Researcher: The target is the U-box domain of Arabidopsis thaliana U-box domain-containing protein 18: LKVEDLLCPISLEIMTDPVVIETGHTYDRSSITKWFGSGNITCPITGKILTSTELVDNVSVRQVIRKHCKTNGIV

The starting antibody Fv is: VH: EVQLVESGGGLVQPGGSLRLSCAASGFRFRYVIMNWVRQAPGKGLEWVGQIDNKERGGTTHYAESVKGRFTISRDDSKNSLYLQMNSLKTEDTAVYYCARSTPFNPKAGYWGQGTTVTVSS VL: DIVMTQTPLSLSVTPGQPASISCKSSQSVLNEAFGTFLNWVLQKPGQSPQRLIYEASSRASGVPDRFSGSGSGTDFTLKISRVEAEDVGVYYCMQYLGYLTFGQGTKLEIK

Computed backbone of the complex, before any changes:
């Protein structure tokens, strides 16, 4: 897994709280929440209109991020 | 580290064709808009065109000056952006840069170092 | 297309003196969710353009604090508090809320 796969598509930074939306794409919670909070109901990556803005924890990506940060001494 | 490296520039005669490449690394290439920008000798920066991510249909848009002659494509499996230039004119002489952008992050702008295209008899 | 208008188009500045460059966009470059899509770039002689300022006022990594950006909506300013010889080059404002567009450039020279 490349470092690029750990980056939020919105913030462009390593995610701290990865969540999955209806389209299956993962974002940092803070970033996608700002998108939805501004009145948007679309997936940023695909542009598709969502039927739900529910956020689901991406446990597997969170685990990979935690391991990556420990291995590289990232605070 | 974000890197964009252009290649494929060279000398070509008017009416000829040339294909430029841009190799990307250090970011999720498949999710960004990729742009071509050029700078003619002694002139300012001019946007050439862009290609959106394929999840949004891979839609392309072009500056009027190149429409119908240039084609932008991307290969997400190779993290590569391409510019096919046909029916080249002397006014297409420029340094060509690739650049990423996204409507979701004002920090997104990043540029390559450029590749030089010279269209001359 | 969003038109970017830059003034002045050239500056001659005595070393150590301030410089100021204005950029005006034909429409707002603000995104309500994500901020202002306005960059300043510097192209030094013989080099590629390099980002100085993003989001109108944030300095890119490695950019000295004598560079500052300000403004909002449609009116933006780049200031150099004390011009140094290494600052010579052409300064561009650019936006990417829509299709990328650029100001005409401001050539900065040392007197």

Modeller: All structures and changes in binding here are predictions, not measurements.

Researcher: Numbering sequentially along each chain, the first trial pairs heavy-chain A108P in CDR-H3 with light-chain A33G in CDR-L1. What happens?

Modeller: The pair is expected to reduce affinity, so the start remains the working design. Proline loses the heavy-chain alanine's faint contact with target L12. The light-chain alanine grazes target K34 and S38, whereas glycine hydrogen-bonds to K34 through its backbone. Packing also shifts elsewhere, and this trial cannot separate the two substitutions.

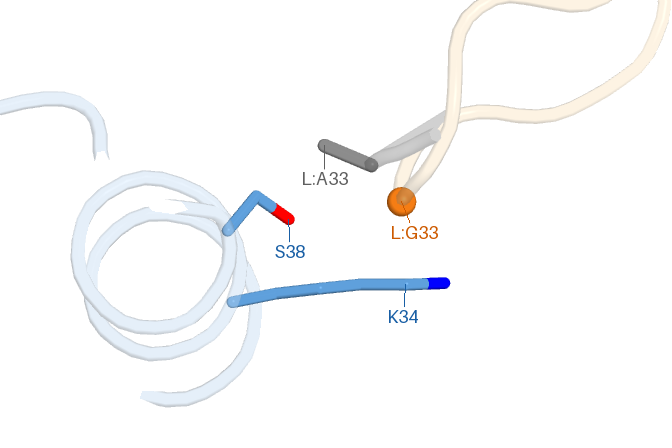
Light-chain A33G beside target K34 and S38, with the old side chain gray, the new one orange and target residues blue. The close-ups each come from a single predicted structure, whose polar contacts are dashed; only those that persist from model to model count as bonds in the text.

Researcher: What about light-chain A33G alone?

Modeller: It is also expected to hurt and is dropped. The bond to target K34 appears again, and light-chain E32 gains a backbone hydrogen bond to target S38. Losing the methyl group may loosen the loop or cost packing that these bonds do not repay.

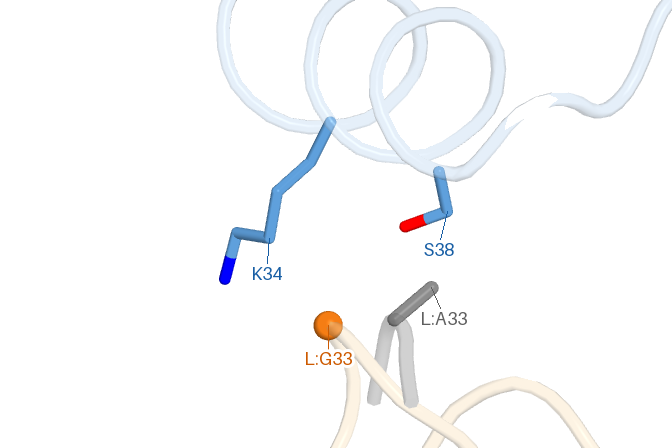
Light-chain A33G with target K34 and S38.

Researcher: How does heavy-chain N105S in CDR-H3 fare?

Modeller: Predicted affinity hardly moves, and asparagine stays. Serine still rests against target L12 but lacks the hydrogen bonds to the backbone of target I10 and S11, suggesting that those bonds add little overall.

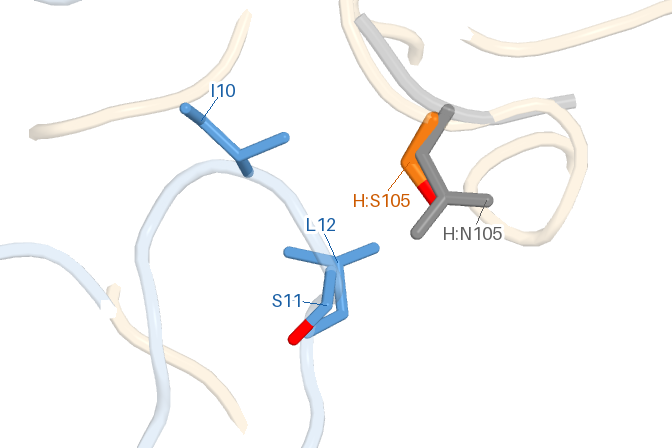
Heavy-chain N105S with target I10, S11 and L12.

Researcher: And heavy-chain E55F, in CDR-H2?

Modeller: This is expected to enhance affinity slightly, and it enters the working design. Glutamate lies against target I45 and T46; phenylalanine keeps both contacts and also reaches target H25. An aromatic ring may suit this partly nonpolar patch, though the margin is small.

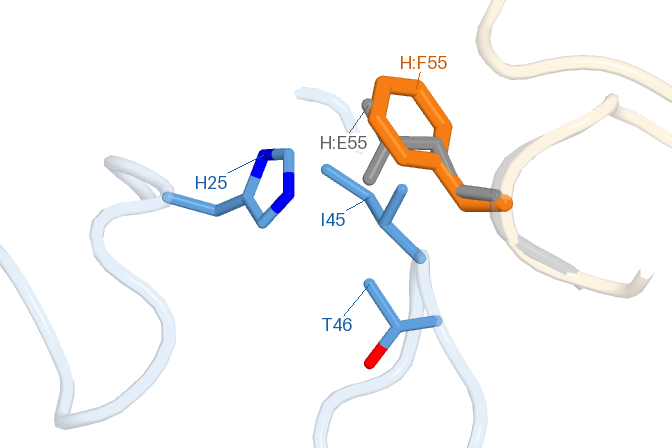
Heavy-chain E55F beside target H25, I45 and T46.

Researcher: What does light-chain Y96T do in CDR-L3?

Modeller: It is expected to help, so it is carried forward. Neither tyrosine nor threonine has a lasting contact with the target, so the contacts do not explain the gain. The smaller side chain might change how neighboring loops settle.

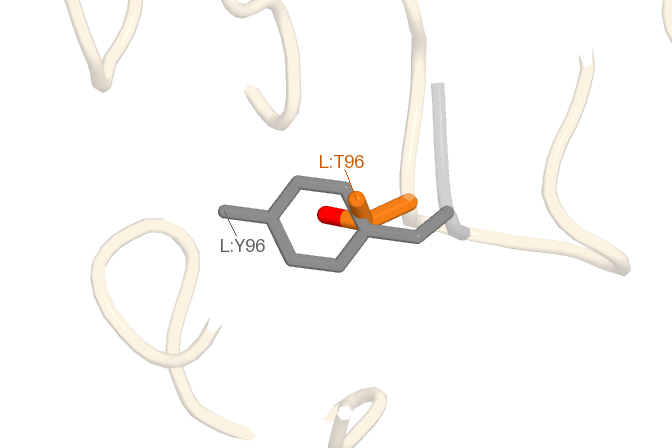
Light-chain Y96T, with no target residue close enough to draw.

Researcher: Suppose heavy-chain G109F in CDR-H3 comes with light-chain L30V in CDR-L1.

Modeller: Together they are expected to help a little, and both join the working design. Neither position engages the target steadily, before or after. Elsewhere, light-chain A33 gains a backbone hydrogen bond to target S38, while heavy-chain N105 loses its packing against target L12. This suggests an indirect adjustment of the loops, for which neither substitution can take sole credit.

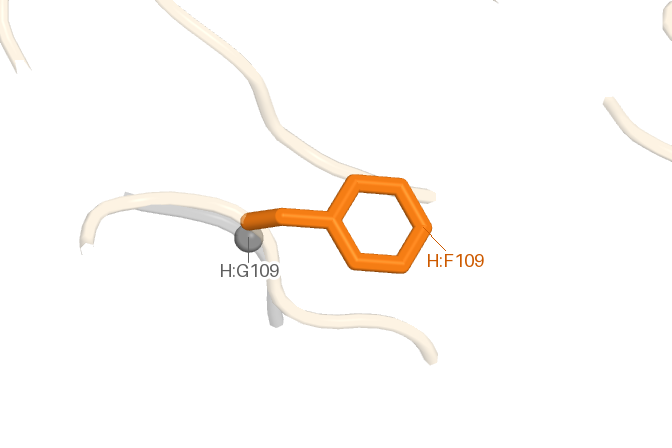
Heavy-chain G109F, with no target residue near enough to show.

Researcher: What follows from heavy-chain R56T in CDR-H2?

Modeller: It is expected to reduce affinity sharply, so arginine stays. Arginine hydrogen-bonds to the backbone of target P44 and I45 and lies along I45 and T46. Threonine retains only the T46 contact, and nearby heavy-chain N53 loses its own bond to the target I45 backbone. Arginine's long reach and hydrogen-bond donors probably suit the exposed carbonyls of this target loop in a way a short, branched residue cannot.

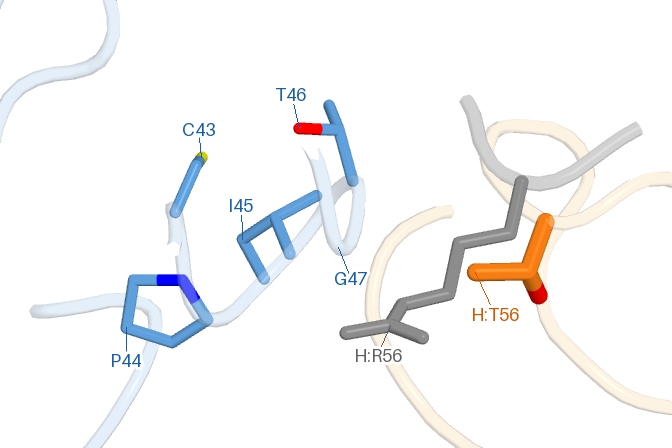
Heavy-chain R56T beside the target loop from C43 to G47.

Researcher: How about heavy-chain R28A/N105S, across CDR-H1 and CDR-H3?

Modeller: Affinity is expected to stay much the same, and the pair is not adopted. Arginine bonds to the backbone of target E4 and D5 and contacts both residues and L7, while alanine merely brushes E4. Serine replaces asparagine's bonds to target I10 and S11 with glancing contacts. There may be compensation elsewhere, since heavy-chain Y31 gains a hydrogen bond to target H25 and heavy-chain K107 a salt bridge to target E13.

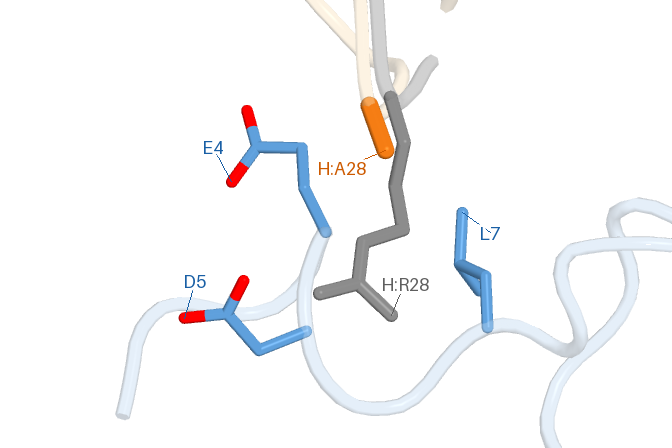
Heavy-chain R28A with target E4, D5 and L7.

Researcher: The next trial combines heavy-chain R100V in CDR-H3 with light-chain F34Y in CDR-L1. What is the result?

Modeller: The combination is expected to hurt badly and is discarded. Valine loses arginine's slight contact with target L12, while tyrosine sits against target I10 and W35 as phenylalanine does. Around them, heavy-chain N105 loses its bond to target I10, and light-chain A33 trades its contacts with target W35 and S38 for a bond to K34. Either the added hydroxyl or the missing arginine could be unsettling the loops.

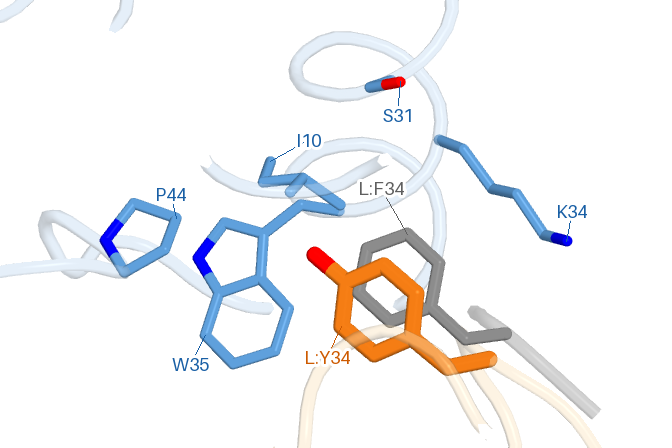
Light-chain F34Y among target I10, S31, K34, W35 and P44.

Researcher: What if heavy-chain F55E restores the original glutamate?

Modeller: No appreciable change in affinity is expected, so phenylalanine remains. Glutamate now contacts the same target residues, H25, I45 and T46, and adds a hydrogen bond to H25. Reaching that histidine may matter more than having a ring, and phenylalanine's small earlier advantage seems to depend on the surrounding design.

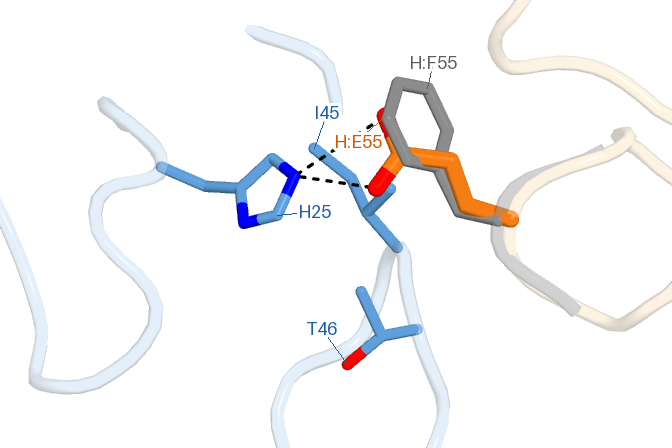
Heavy-chain F55E with target H25, I45 and T46.

Researcher: Back in CDR-L1, how does light-chain A33E do?

Modeller: It is expected to reduce affinity greatly, and alanine is retained. In the working design, alanine nestles against target W35 and bonds through its backbone to target S38. Glutamate contacts and hydrogen-bonds to S38 but loses W35. A longer, charged side chain probably fits poorly against this target helix, where it may have to shed water.

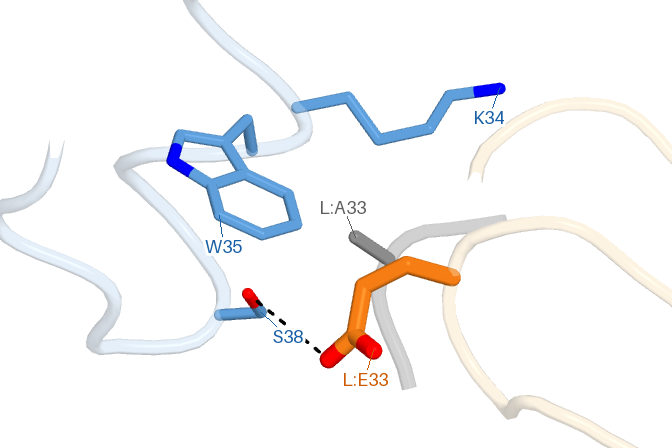
Light-chain A33E beside target K34, W35 and S38.

Researcher: And heavy-chain R56V in CDR-H2 with light-chain N31F in CDR-L1?

Modeller: These are expected to hurt severely, and neither is kept. Phenylalanine makes fuller contact with target W35 than asparagine does, but valine only grazes target I45, giving up arginine's backbone bonds and packing. Heavy-chain N53 again loses its bond to target I45, and heavy-chain F55 slips off target H25. The resemblance to heavy-chain R56T points to the missing arginine, although the light-chain substitution may contribute.

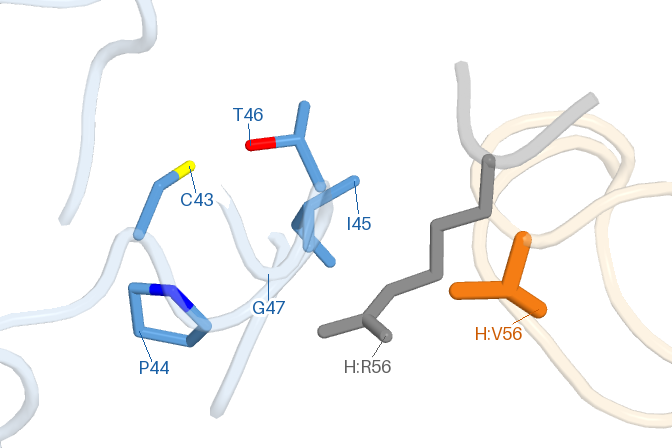
Heavy-chain R56V beside target C43, P44, I45, T46 and G47.

Researcher: What does heavy-chain R28A do by itself?

Modeller: Alone, it is expected to enhance affinity slightly, and the working design takes it on. Arginine's bonds to target E4 and D5, and its packing there and against L7, give way to a faint touch on E4. The contacts do not account for the improvement. Perhaps holding a flexible arginine in place costs more than these interactions return.

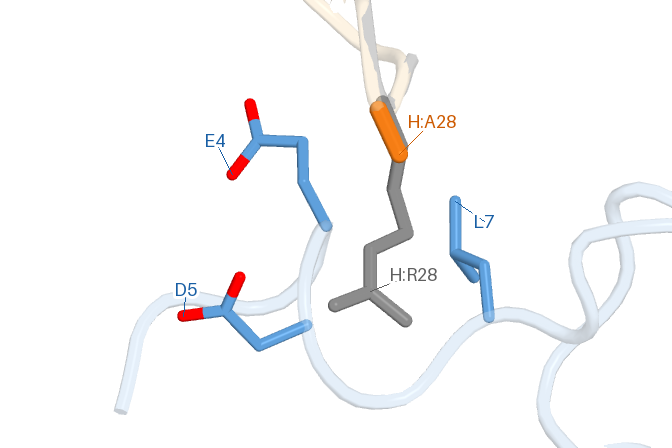
Heavy-chain R28A beside target E4, D5 and L7.

Researcher: How does light-chain A33S compare?

Modeller: It is expected neither to help nor to hurt, so alanine stays. Serine preserves the packing against target W35 and hydrogen-bonds to target S38, N40 and the K34 backbone. Those bonds may simply replace bonds to water. Taken with glycine and glutamate, this suggests that the position favors a small side chain.

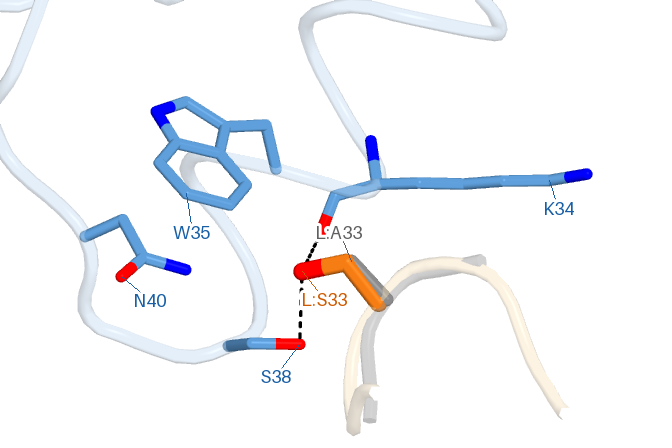
Light-chain A33S with target K34, W35, S38 and N40.

Researcher: What about heavy-chain F104Y in CDR-H3?

Modeller: Expected affinity is essentially level, and phenylalanine is kept. Its ring touches target I10, W35 and P44. Tyrosine holds on to W35 and P44 and bonds to the P44 backbone, but loses I10, while heavy-chain R56 loses its packing against target I45. The polar gain may roughly offset the nonpolar losses.

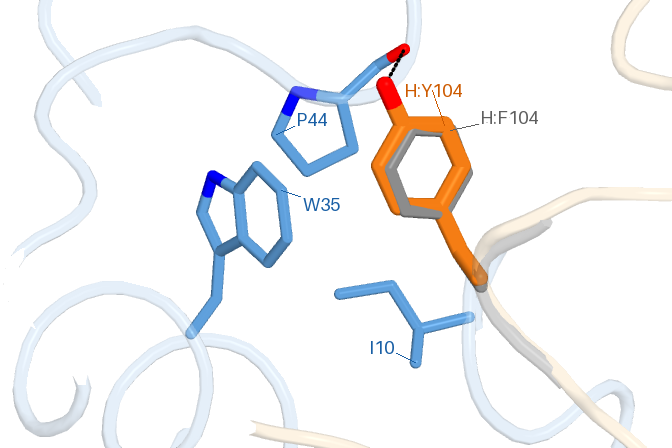
Heavy-chain F104Y among target I10, W35 and P44.

Researcher: And light-chain A60D in CDR-L2?

Modeller: It is expected to make little difference and is left out. Neither residue has a stable contact with the target, which may be why the added charge is tolerated. Heavy-chain A28 settles against target E4, without evident benefit.

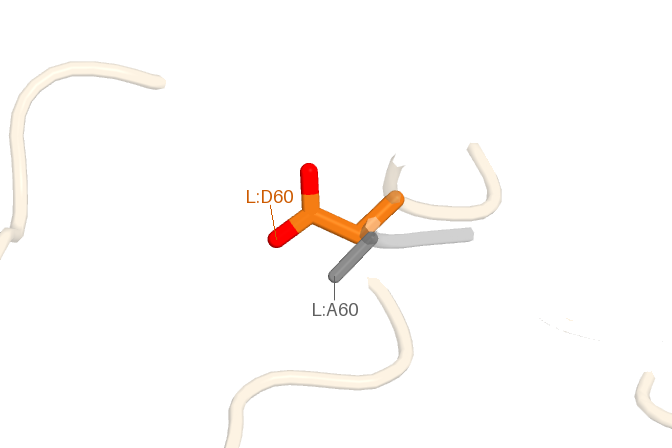
Light-chain A60D, with no target residue within drawing range.

Researcher: Which design comes out best overall?

Modeller: It carries heavy-chain R28A/E55F/G109F and light-chain L30V/Y96T. Together these are expected to enhance affinity greatly over the start, and the interface is predicted with confidence. Its sequence is: VH: EVQLVESGGGLVQPGGSLRLSCAASGFAFRYVIMNWVRQAPGKGLEWVGQIDNKFRGGTTHYAESVKGRFTISRDDSKNSLYLQMNSLKTEDTAVYYCARSTPFNPKAFYWGQGTTVTVSS VL: DIVMTQTPLSLSVTPGQPASISCKSSQSVVNEAFGTFLNWVLQKPGQSPQRLIYEASSRASGVPDRFSGSGSGTDFTLKISRVEAEDVGVYYCMQTLGYLTFGQGTKLEIK

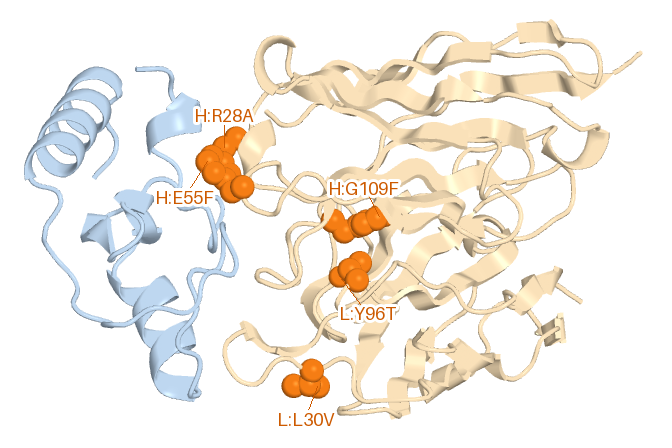
The whole final complex, with the target pale blue, the binder pale orange and side chains that differ from the start as orange spheres.

Researcher: What does this target want from a binder?

Modeller: The predictions favor a long hydrogen-bond donor, heavy-chain R56, against the backbone of target P44 and I45, with heavy-chain N53 bonding alongside. Heavy-chain position 55 covers target H25, I45 and T46, where either phenylalanine or glutamate can serve. Aromatic rings meet the nonpolar surface: heavy-chain F104 and light-chain F34 on target I10 and W35, and heavy-chain Y31 on target P9 and I45. Tyrosine does about as well at heavy-chain 104. Beside target W35, light-chain position 33 does best with alanine or serine.

The predictions also favor threonine at light-chain 96, outside direct contact, and slightly prefer alanine to arginine at heavy-chain 28, so more hydrogen bonds need not mean a better design. They argue against shortening heavy-chain R56, putting glycine or glutamate at light-chain 33, and combining heavy-chain R100V with light-chain F34Y.